Client: Which surface of the target does this nanobody cover?

Consultant: It covers a mostly helical face of the bacterial ribonuclease VapC, where hydrophobic and charged side chains lie beside a short glycine-rich loop. All structures and outcomes here are computed predictions, with nothing measured in a lab.

Client: The target sequence is: MIVVDTSVVVRLVVGGRDGAEAARLFRQDPEWAGPAILISGVRRVLLGLVRRGSLTVEQAKAMCDDAALALGGRIVTVPSARVIDAALECGLSAEQAEFVVVARELGVPLATGDRAALSAARDVAIWVGTG

The starting nanobody is: EVQLLESGGGEVQPGGSLRLSCAASGFTFSLSSMSWYRQAPGKQREWVSTIGINGSTFYAESVKGRFTISRDNAKNTLYLQMSSLRAEDTAVYYCAKNNLFGILPSEENVDYWGQGTLVTVKP

Predicted complex (target, then binder):
């Protein structure tokens, strides 16, 4: 089981060259988990791509369904107090810190394509690039 | 080792129908997005259709309404039902295994190609 952030899920479901590392990670560990805000983040990013003309509506809807399938209902809630503490400790936003707290509570890595999370949460964060 | 073996190509009259099959092995078929591509003589290979792991289907504008992509995960087989065939559909048709979830109509999503099956629509 591994916790993933919005950047990693988007790369998986959009695919192409930029998704190859995310796809490799999924083949190695298909039990992806995350907080509920992950699903909202994926929707936001994909809708932005539709509005820019990079995706069709039908593609974005299918990619949202694929993201839900990859998570397999492994949506984890964590105490607000732990998120606030981690955000202040790590110098992260509340949203970024929530991913860190989920990984810590589960005792598993956080796969991220966000350098801020990688730098601030060295105890759990592992890098997923675009190659 | 990944193998993709197309079949069902042949000659057909305009307005006719064909069903292409692609037998897949060497990977978890149900976890891969699958596509059909085609290449007419003297032209670049072009995307035809994609089916995602959740069953979502996508078609090139030139084939929409005439072609139907489907999959049978129990048999590890991809299908393309082609109807209302036209002379411009004459091409070698390739089965393609995409990188897991990738549904964009881009060869950059293709991990492995089949060897192709020829479809000829006679004048």
């Amino acid at each position: 089981m591994i916790v993933v952030d919005t950047s990693v899920v988007v790369r998986l479901v959009v695919g192409g060259r930029d998704g190859a590392e995310a796809a490799r990670l999924f083949r190695q560990d298909p039990e992806w988990a995350g907080p509920a805000i992950l699903i909202s983040g994926v929707r936001r990013v994909l809708l932005g791509l539709v509005r820019r003309g990079s995706l069709t509506v039908e593609q974005a809807k299918a990619m949202c369904d694929d993201a839900a399938l990859a998570l397999g209902g492994r949506i984890v809630t964590v105490p607000s107090a732990r998120v606030i503490d981690a955000a202040l400790e790590c110098g992260l936003s509340a949203e970024q810190a929530e991913f860190v707290v989920v990984a810590r509570e589960l005792g598993v890595p956080l796969a991220t394509g966000d350098r801020a999370a990688l730098s601030a949460a060295r105890d759990v964060a592992i890098w997923v690039g675009t190659g | 080792e990944v193998q993709l073996l197309e079949s069902g190509g042949g000659e057909v009259q305009p307005g006719g129908s064909l069903r292409l099959s692609c037998a897949a092995s060497g990977f978890t078929f149900s976890l891969s997005s699958m596509s059909w591509y085609r290449q007419a003589p003297g032209k670049q290979r072009e995307w035809v259709s994609t089916i995602g792991i959740n069953g979502s289907t996508f078609y090139a504008e030139s084939v929409k309404g005439r072609f139907t992509i489907s999959r049978d995960n129990a048999k590890n087989t991809l299908y393309l039902q082609m109807s209302s065939l036209r002379a411009e559909d004459t091409a070698v048709y390739y089965c393609a295994k995409n990188n897991l979830f990738g549904i964009l109509p881009s060869e950059e999503n293709v991990d492995y190609w089949g060897q192709g099956t020829l479809v000829t629509v006679k004048p």

Numbering runs sequentially along each chain, with no antibody scheme. What happens if the first step changes binder Leu104 to His?

Consultant: The predicted effect is strongly negative. Leu104, in CDR3, rests against target Met63, and with histidine the nanobody has no reliable placement. A polar ring is probably a poor partner for methionine's greasy side chain. The starting design remains the current lead.

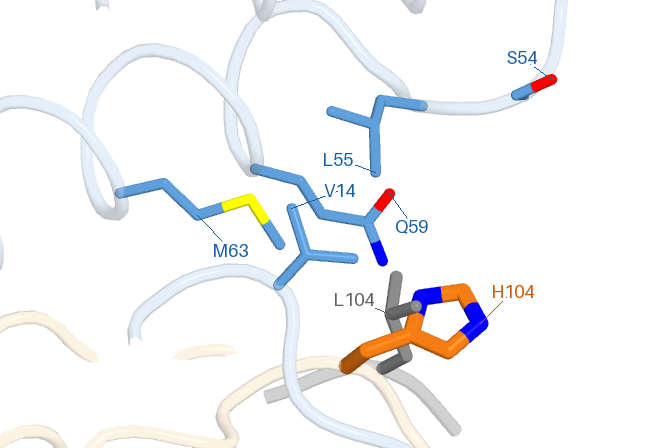
Leu104 to His near target Leu55, Gln59 and Met63, with the old side chain gray, the new one orange and target residues blue. The close-ups each come from a single predicted structure, whose polar contacts are dashed; a bond that most other predictions lack is treated as absent in the text.

Client: What about Phe58 to Tyr in the binder's CDR2?

Consultant: That ranks far lower. The phenylalanine lies across target Glu58, Gln59 and Ala62, while the tyrosine variant gives no trustworthy complex. The added hydroxyl may be hard to accommodate against this helix.

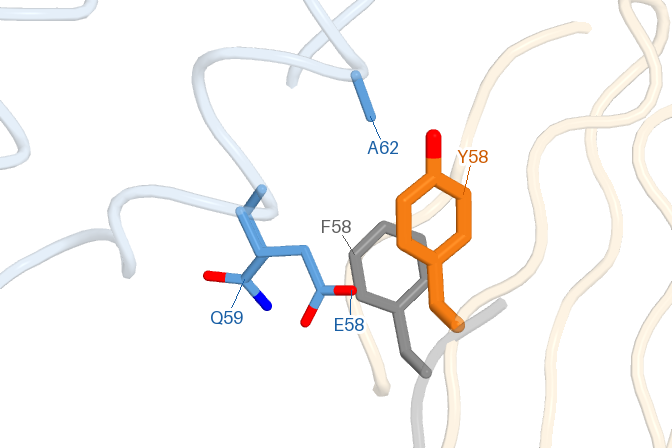
Binder Phe58 to Tyr beside target Glu58, Gln59 and Ala62.

Client: And Ile53 to Met, in the same loop?

Consultant: It is predicted to weaken binding. Ile53 makes a hydrophobic contact with target Leu69, but methionine leaves the docking uncertain. A longer, more flexible chain may fit less well than a compact, branched one.

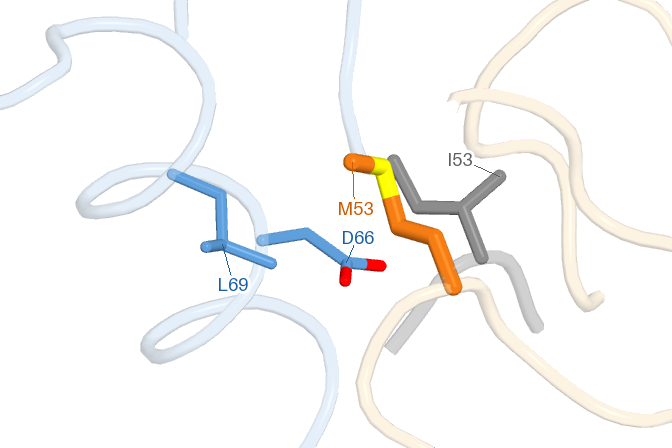
Ile53 to Met, shown with target Asp66 and Leu69.

Client: How does Ile53 to Arg fare?

Consultant: It brings a large predicted loss. Isoleucine's contact with target Leu69 gives way to an unresolved interface. Although target Asp66 is nearby, a long, charged side chain seems ill suited to a spot beside leucine.

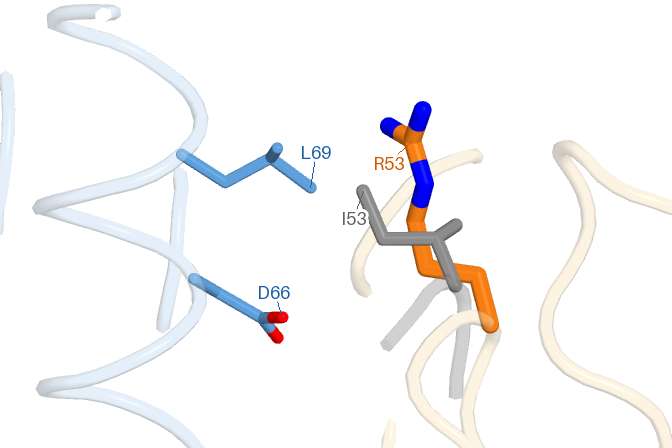
Ile53 to Arg next to target Asp66 and Leu69.

Client: What does Asn109 to Gln do in CDR3?

Consultant: The ranking is essentially unchanged, so the mutation is not kept. Asn109 hydrogen-bonds to the backbone of target Gly16. Glutamine retains that bond, adds one to the backbone of target Val14 and leans on Gly15, yet the extra contacts bring no evident benefit.

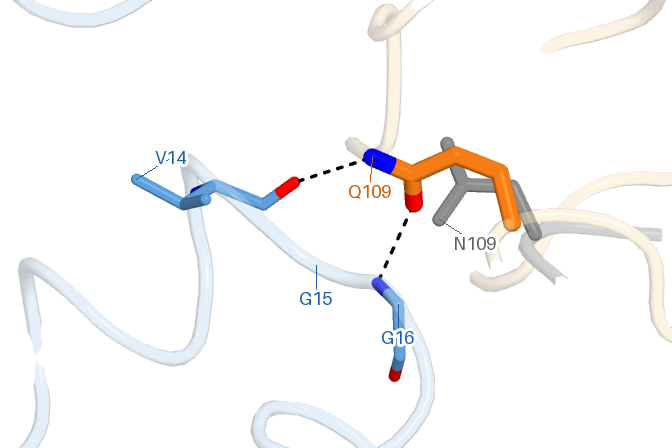
Asn109 to Gln alongside target Val14, Gly15 and Gly16.

Client: And at its neighbor, Glu108 to Gln?

Consultant: The predicted effect is negative. Glu108 forms a salt bridge with target Arg17, and the neutral amide leaves no dependable binding arrangement. Since the two side chains are similar in size, the charge plausibly helps in this design.

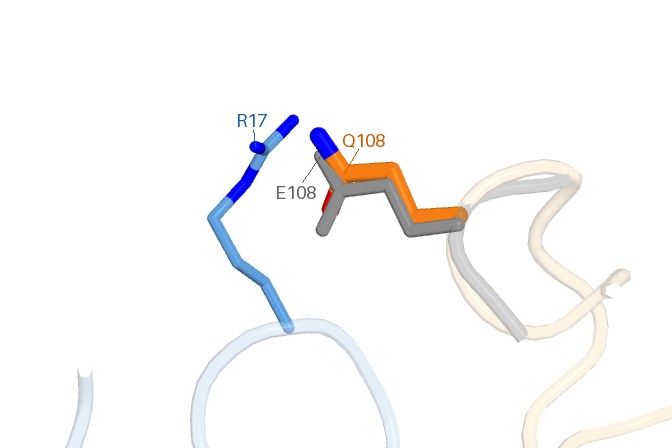
Glu108 to Gln, drawn with target Arg17.

Client: What follows from changing binder Phe101 to Tyr?

Consultant: Binding is predicted to weaken sharply. This CDR3 ring nestles against target Leu12, Phe26 and Asp66, whereas the tyrosine variant cannot be placed with confidence. Burying a hydroxyl in that largely hydrophobic site may be costly.

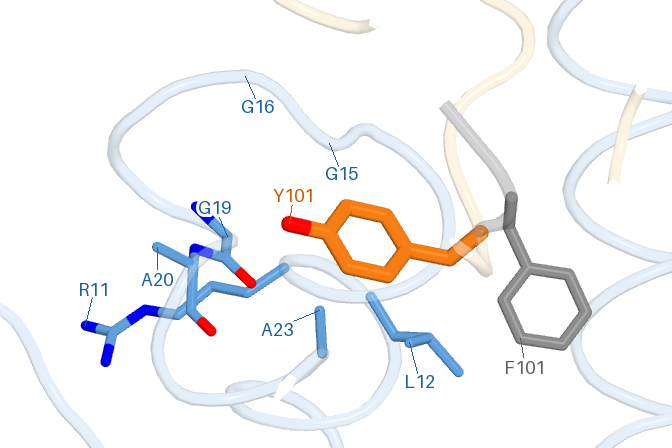
Phe101 to Tyr with target residues including Arg11, Leu12, Ala20 and Ala23.

Client: Suppose the step is Leu104 to Thr?

Consultant: It ranks far below the current lead, which is still the starting design. No credible complex emerges to show what replaces leucine's contact with target Met63. Threonine and histidine differ in shape but are both more polar than leucine, suggesting a need for hydrophobic packing here.

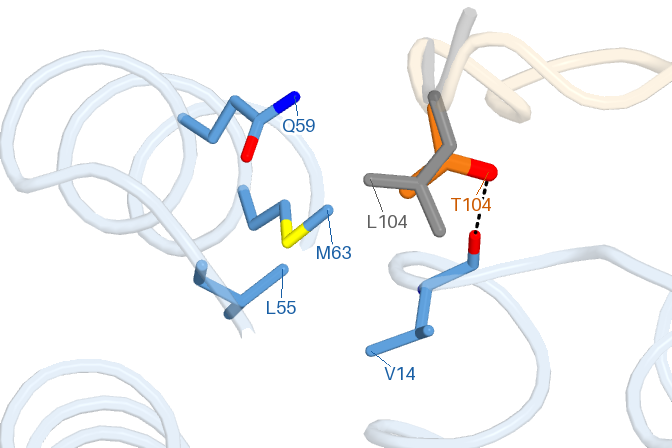
Leu104 to Thr among target Val14, Leu55, Gln59 and Met63.

Client: How about Ile53 to Val?

Consultant: This is a predicted gain, and the variant becomes the current lead. Valine keeps the contact with target Leu69 while being one carbon smaller. Given the methionine and arginine results, a compact hydrophobic group appears to fit best. Binder Glu108 also loses its salt bridge to target Arg17, so that pairing is evidently dispensable in this variant.

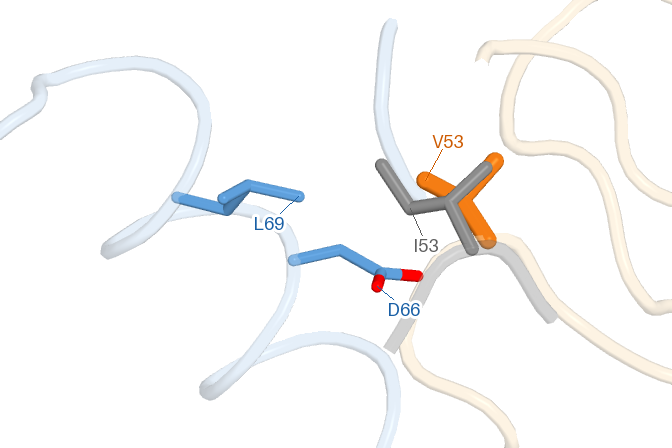
Ile53 to Val beside target Asp66 and Leu69.

Client: With Val53 in place, what does Asn54 to Arg do?

Consultant: It ranks lower. In the current lead, this CDR2 asparagine hydrogen-bonds to target Asp66 and the backbone of Ala62. Arginine trades those bonds for packing against target Asp65, and binder Asn99 loses its bond to target Arg27. A short amide apparently suits the geometry better than a long cation, despite the acidic neighbors.

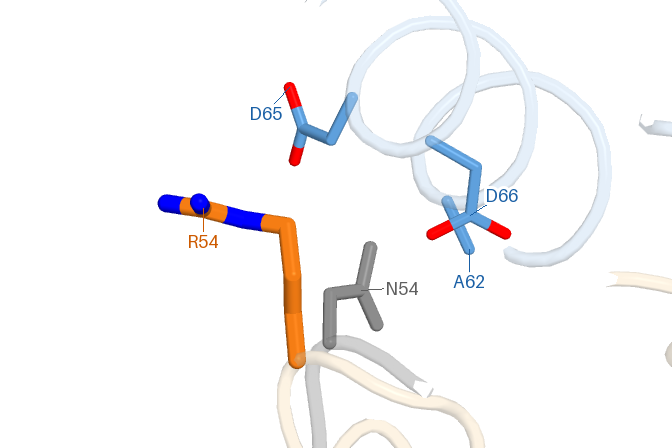
Asn54 to Arg near target Ala62, Asp65 and Asp66.

Client: What is the outcome for Ile103 to Trp in CDR3?

Consultant: The predicted loss is large. Ile103 sits against target Gln59 and Met63, and tryptophan yields no convincing docked structure. Its double ring may simply be too bulky for the space along that helix.

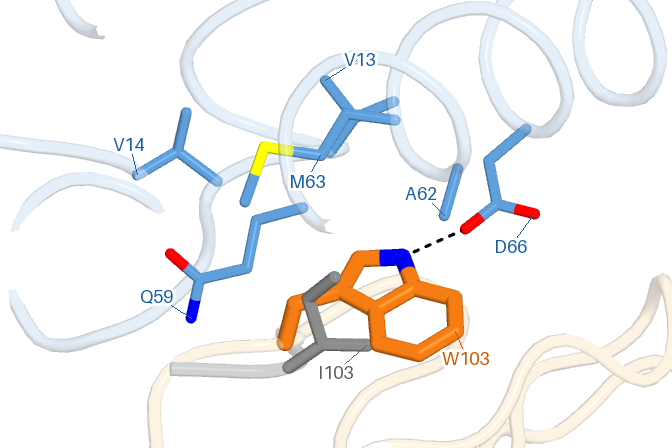
Ile103 to Trp with target residues including Val13, Gln59 and Met63.

Client: And binder Asn109 to Asp?

Consultant: The predicted effect is neutral, and asparagine stays. Aspartate likewise hydrogen-bonds to the backbone of target Gly16. Together with glutamine, it suggests that several polar side chains can serve here.

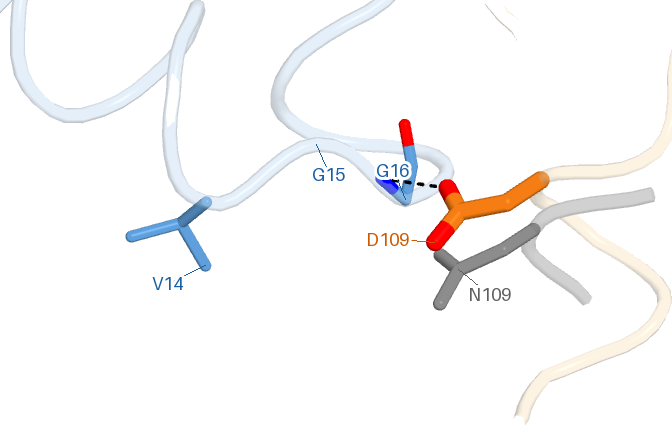
Asn109 to Asp by target Val14, Gly15 and Gly16.

Client: Where does Asn99 to Thr land?

Consultant: About level with the current lead, so it is not carried forward. Asn99, in CDR3, hydrogen-bonds to target Arg27, while threonine only grazes target Ala23. The salt bridge between binder Glu108 and target Arg17 returns, with no net advantage.

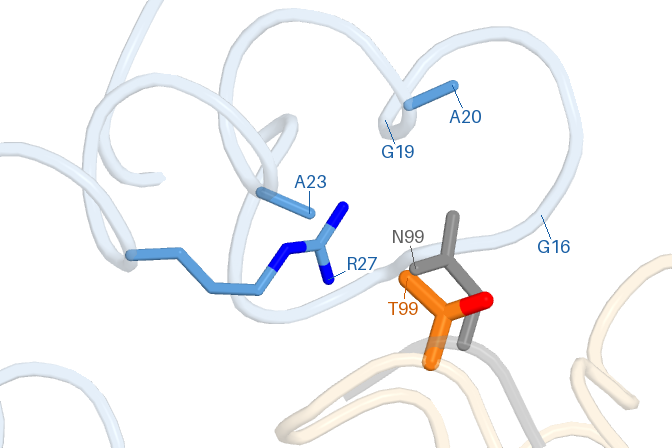
Asn99 to Thr near target Ala20, Ala23 and Arg27.

Client: What about binder Phe58 to Arg?

Consultant: That is predicted to weaken binding greatly. Phenylalanine covers target Glu58, Gln59 and Ala62, and the arginine variant has no reliable pose, even with a glutamate available to pair with. As tyrosine also does badly, the site seems to prefer a nonpolar ring.

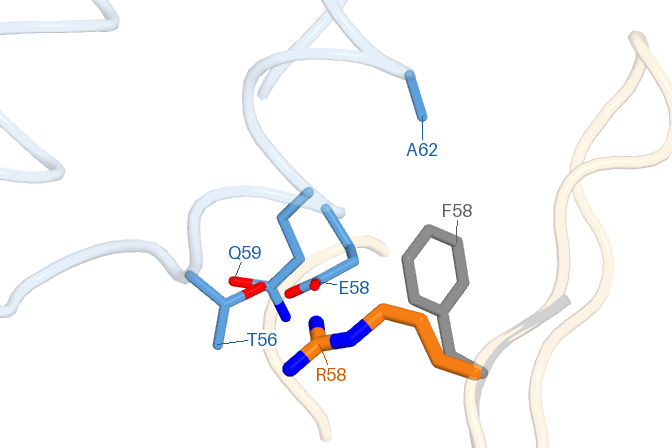
Binder Phe58 to Arg, laid onto the earlier design's pose, with target Thr56, Glu58, Gln59 and Ala62.

Client: How does Phe101 to Trp compare?

Consultant: It ranks much lower. Phenylalanine's packing with target Leu12, Phe26 and Asp66 is replaced by an arrangement too uncertain to interpret. Both larger aromatics fare poorly, which points to a pocket with little spare room.

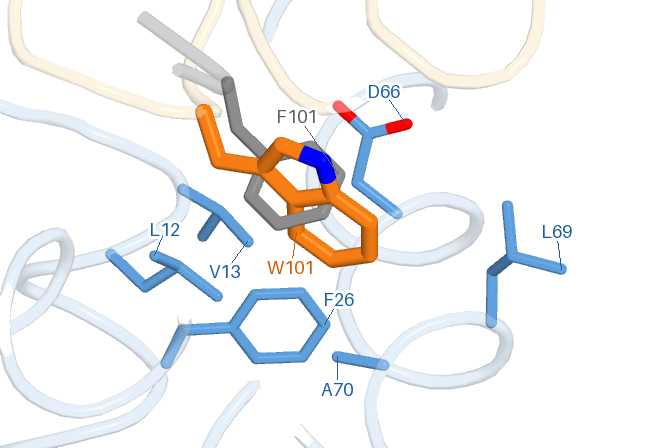
Phe101 to Trp amid target Leu12, Val13, Phe26, Asp66, Leu69 and Ala70.

Client: And Asn99 to Ser?

Consultant: There is no appreciable predicted change, and the current lead stands. Serine gives up the hydrogen bond to target Arg27 and merely brushes that residue and Ala23. As with threonine, the implication is that this bond contributes little.

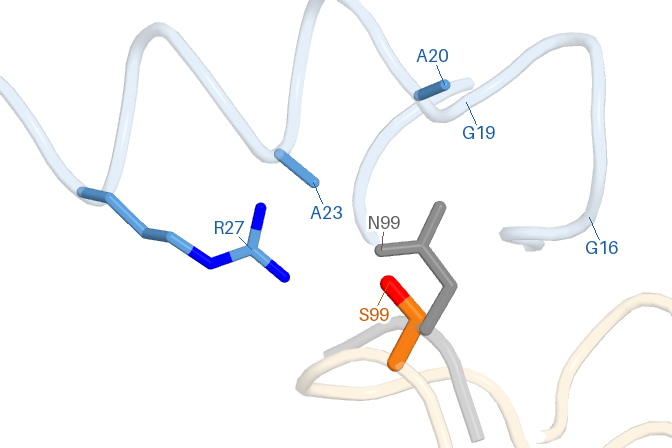
Asn99 to Ser, shown with target Ala20, Ala23 and Arg27.

Client: What happens with Gly102 to Ala in CDR3?

Consultant: The predicted effect is positive, so Ala102 joins Val53 in the current lead. Glycine lightly skims target Leu12 through Gly15, and alanine skims only Gly15, so direct contacts do not explain the result. Binder Leu104 does gain packing against target Gln59. Perhaps alanine's more restricted backbone steadies the loop in a useful shape.

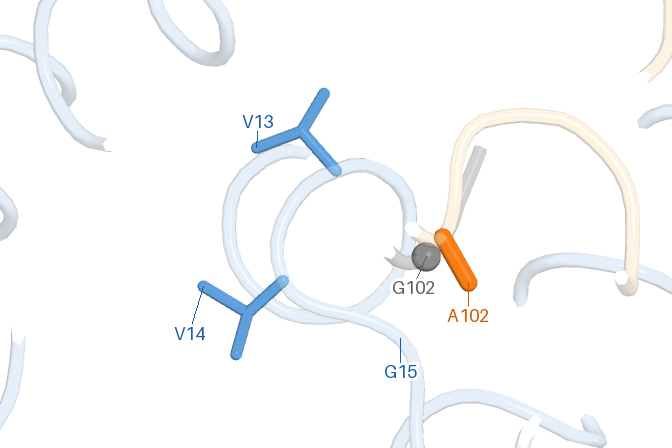
Gly102 to Ala next to target Val13, Val14 and Gly15.

Client: And Leu100 to Gly, in the same loop?

Consultant: It is predicted to strengthen binding and is carried forward. Leucine lies against target Ala23, Phe26 and Arg27, whereas glycine hardly reaches Ala23. Elsewhere, binder Leu31 now meets target Phe26, binder Val53 meets target Asp66, and binder Phe101 meets target Val13, though binder Ile103 loses target Gln59. Removing the side chain may let the surrounding loops settle more closely.

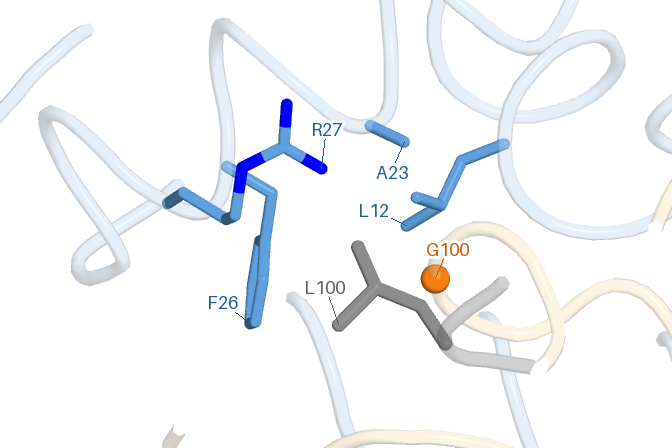
Leu100 to Gly beside target Leu12, Ala23, Phe26 and Arg27.

Client: Which design ranks highest overall?

Consultant: The one combining Ile53 to Val, Gly102 to Ala and Leu100 to Gly. It ranks far above the start, and its interface is predicted with confidence.

Its sequence is: EVQLLESGGGEVQPGGSLRLSCAASGFTFSLSSMSWYRQAPGKQREWVSTIGVNGSTFYAESVKGRFTISRDNAKNTLYLQMSSLRAEDTAVYYCAKNNGFAILPSEENVDYWGQGTLVTVKP

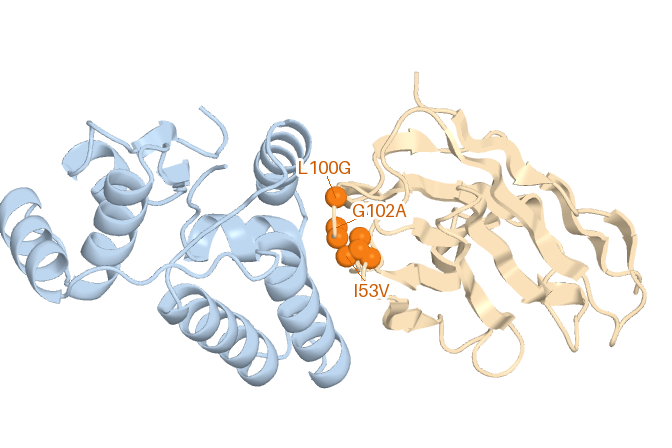
The whole final complex, with the target pale blue, the binder pale orange and side chains that differ from the start as orange spheres.

Client: So what does this target want from a binder?

Consultant: The predictions favor a closely fitted hydrophobic core. Binder Phe101 occupies a site lined by target Leu12, Val13, Phe26, Asp66, Leu69 and Ala70. Binder Ile103 and Leu104 cover target Met63, and binder Phe58 lies along the same helix. Phenylalanine is preferred at both aromatic positions, and medium-sized aliphatic chains at 103 and 104.

Around that core, they favor compact binder residues: valine at 53 against target Leu69, asparagine at 54 bonding to target Asp66, glycine at 100 and alanine at 102. Binder positions 99 and 109 tolerate the polar alternatives tried. Glutamate outranks glutamine at 108 in the starting design, although its salt bridge is absent from the final one.

The predictions argue against enlarging the core side chains, making them more polar, or placing arginine at binder 53, 54 or 58 just because an acidic target residue is close. On this surface, fit appears to count for more than side-chain bulk or an extra hydrogen bond at the edge.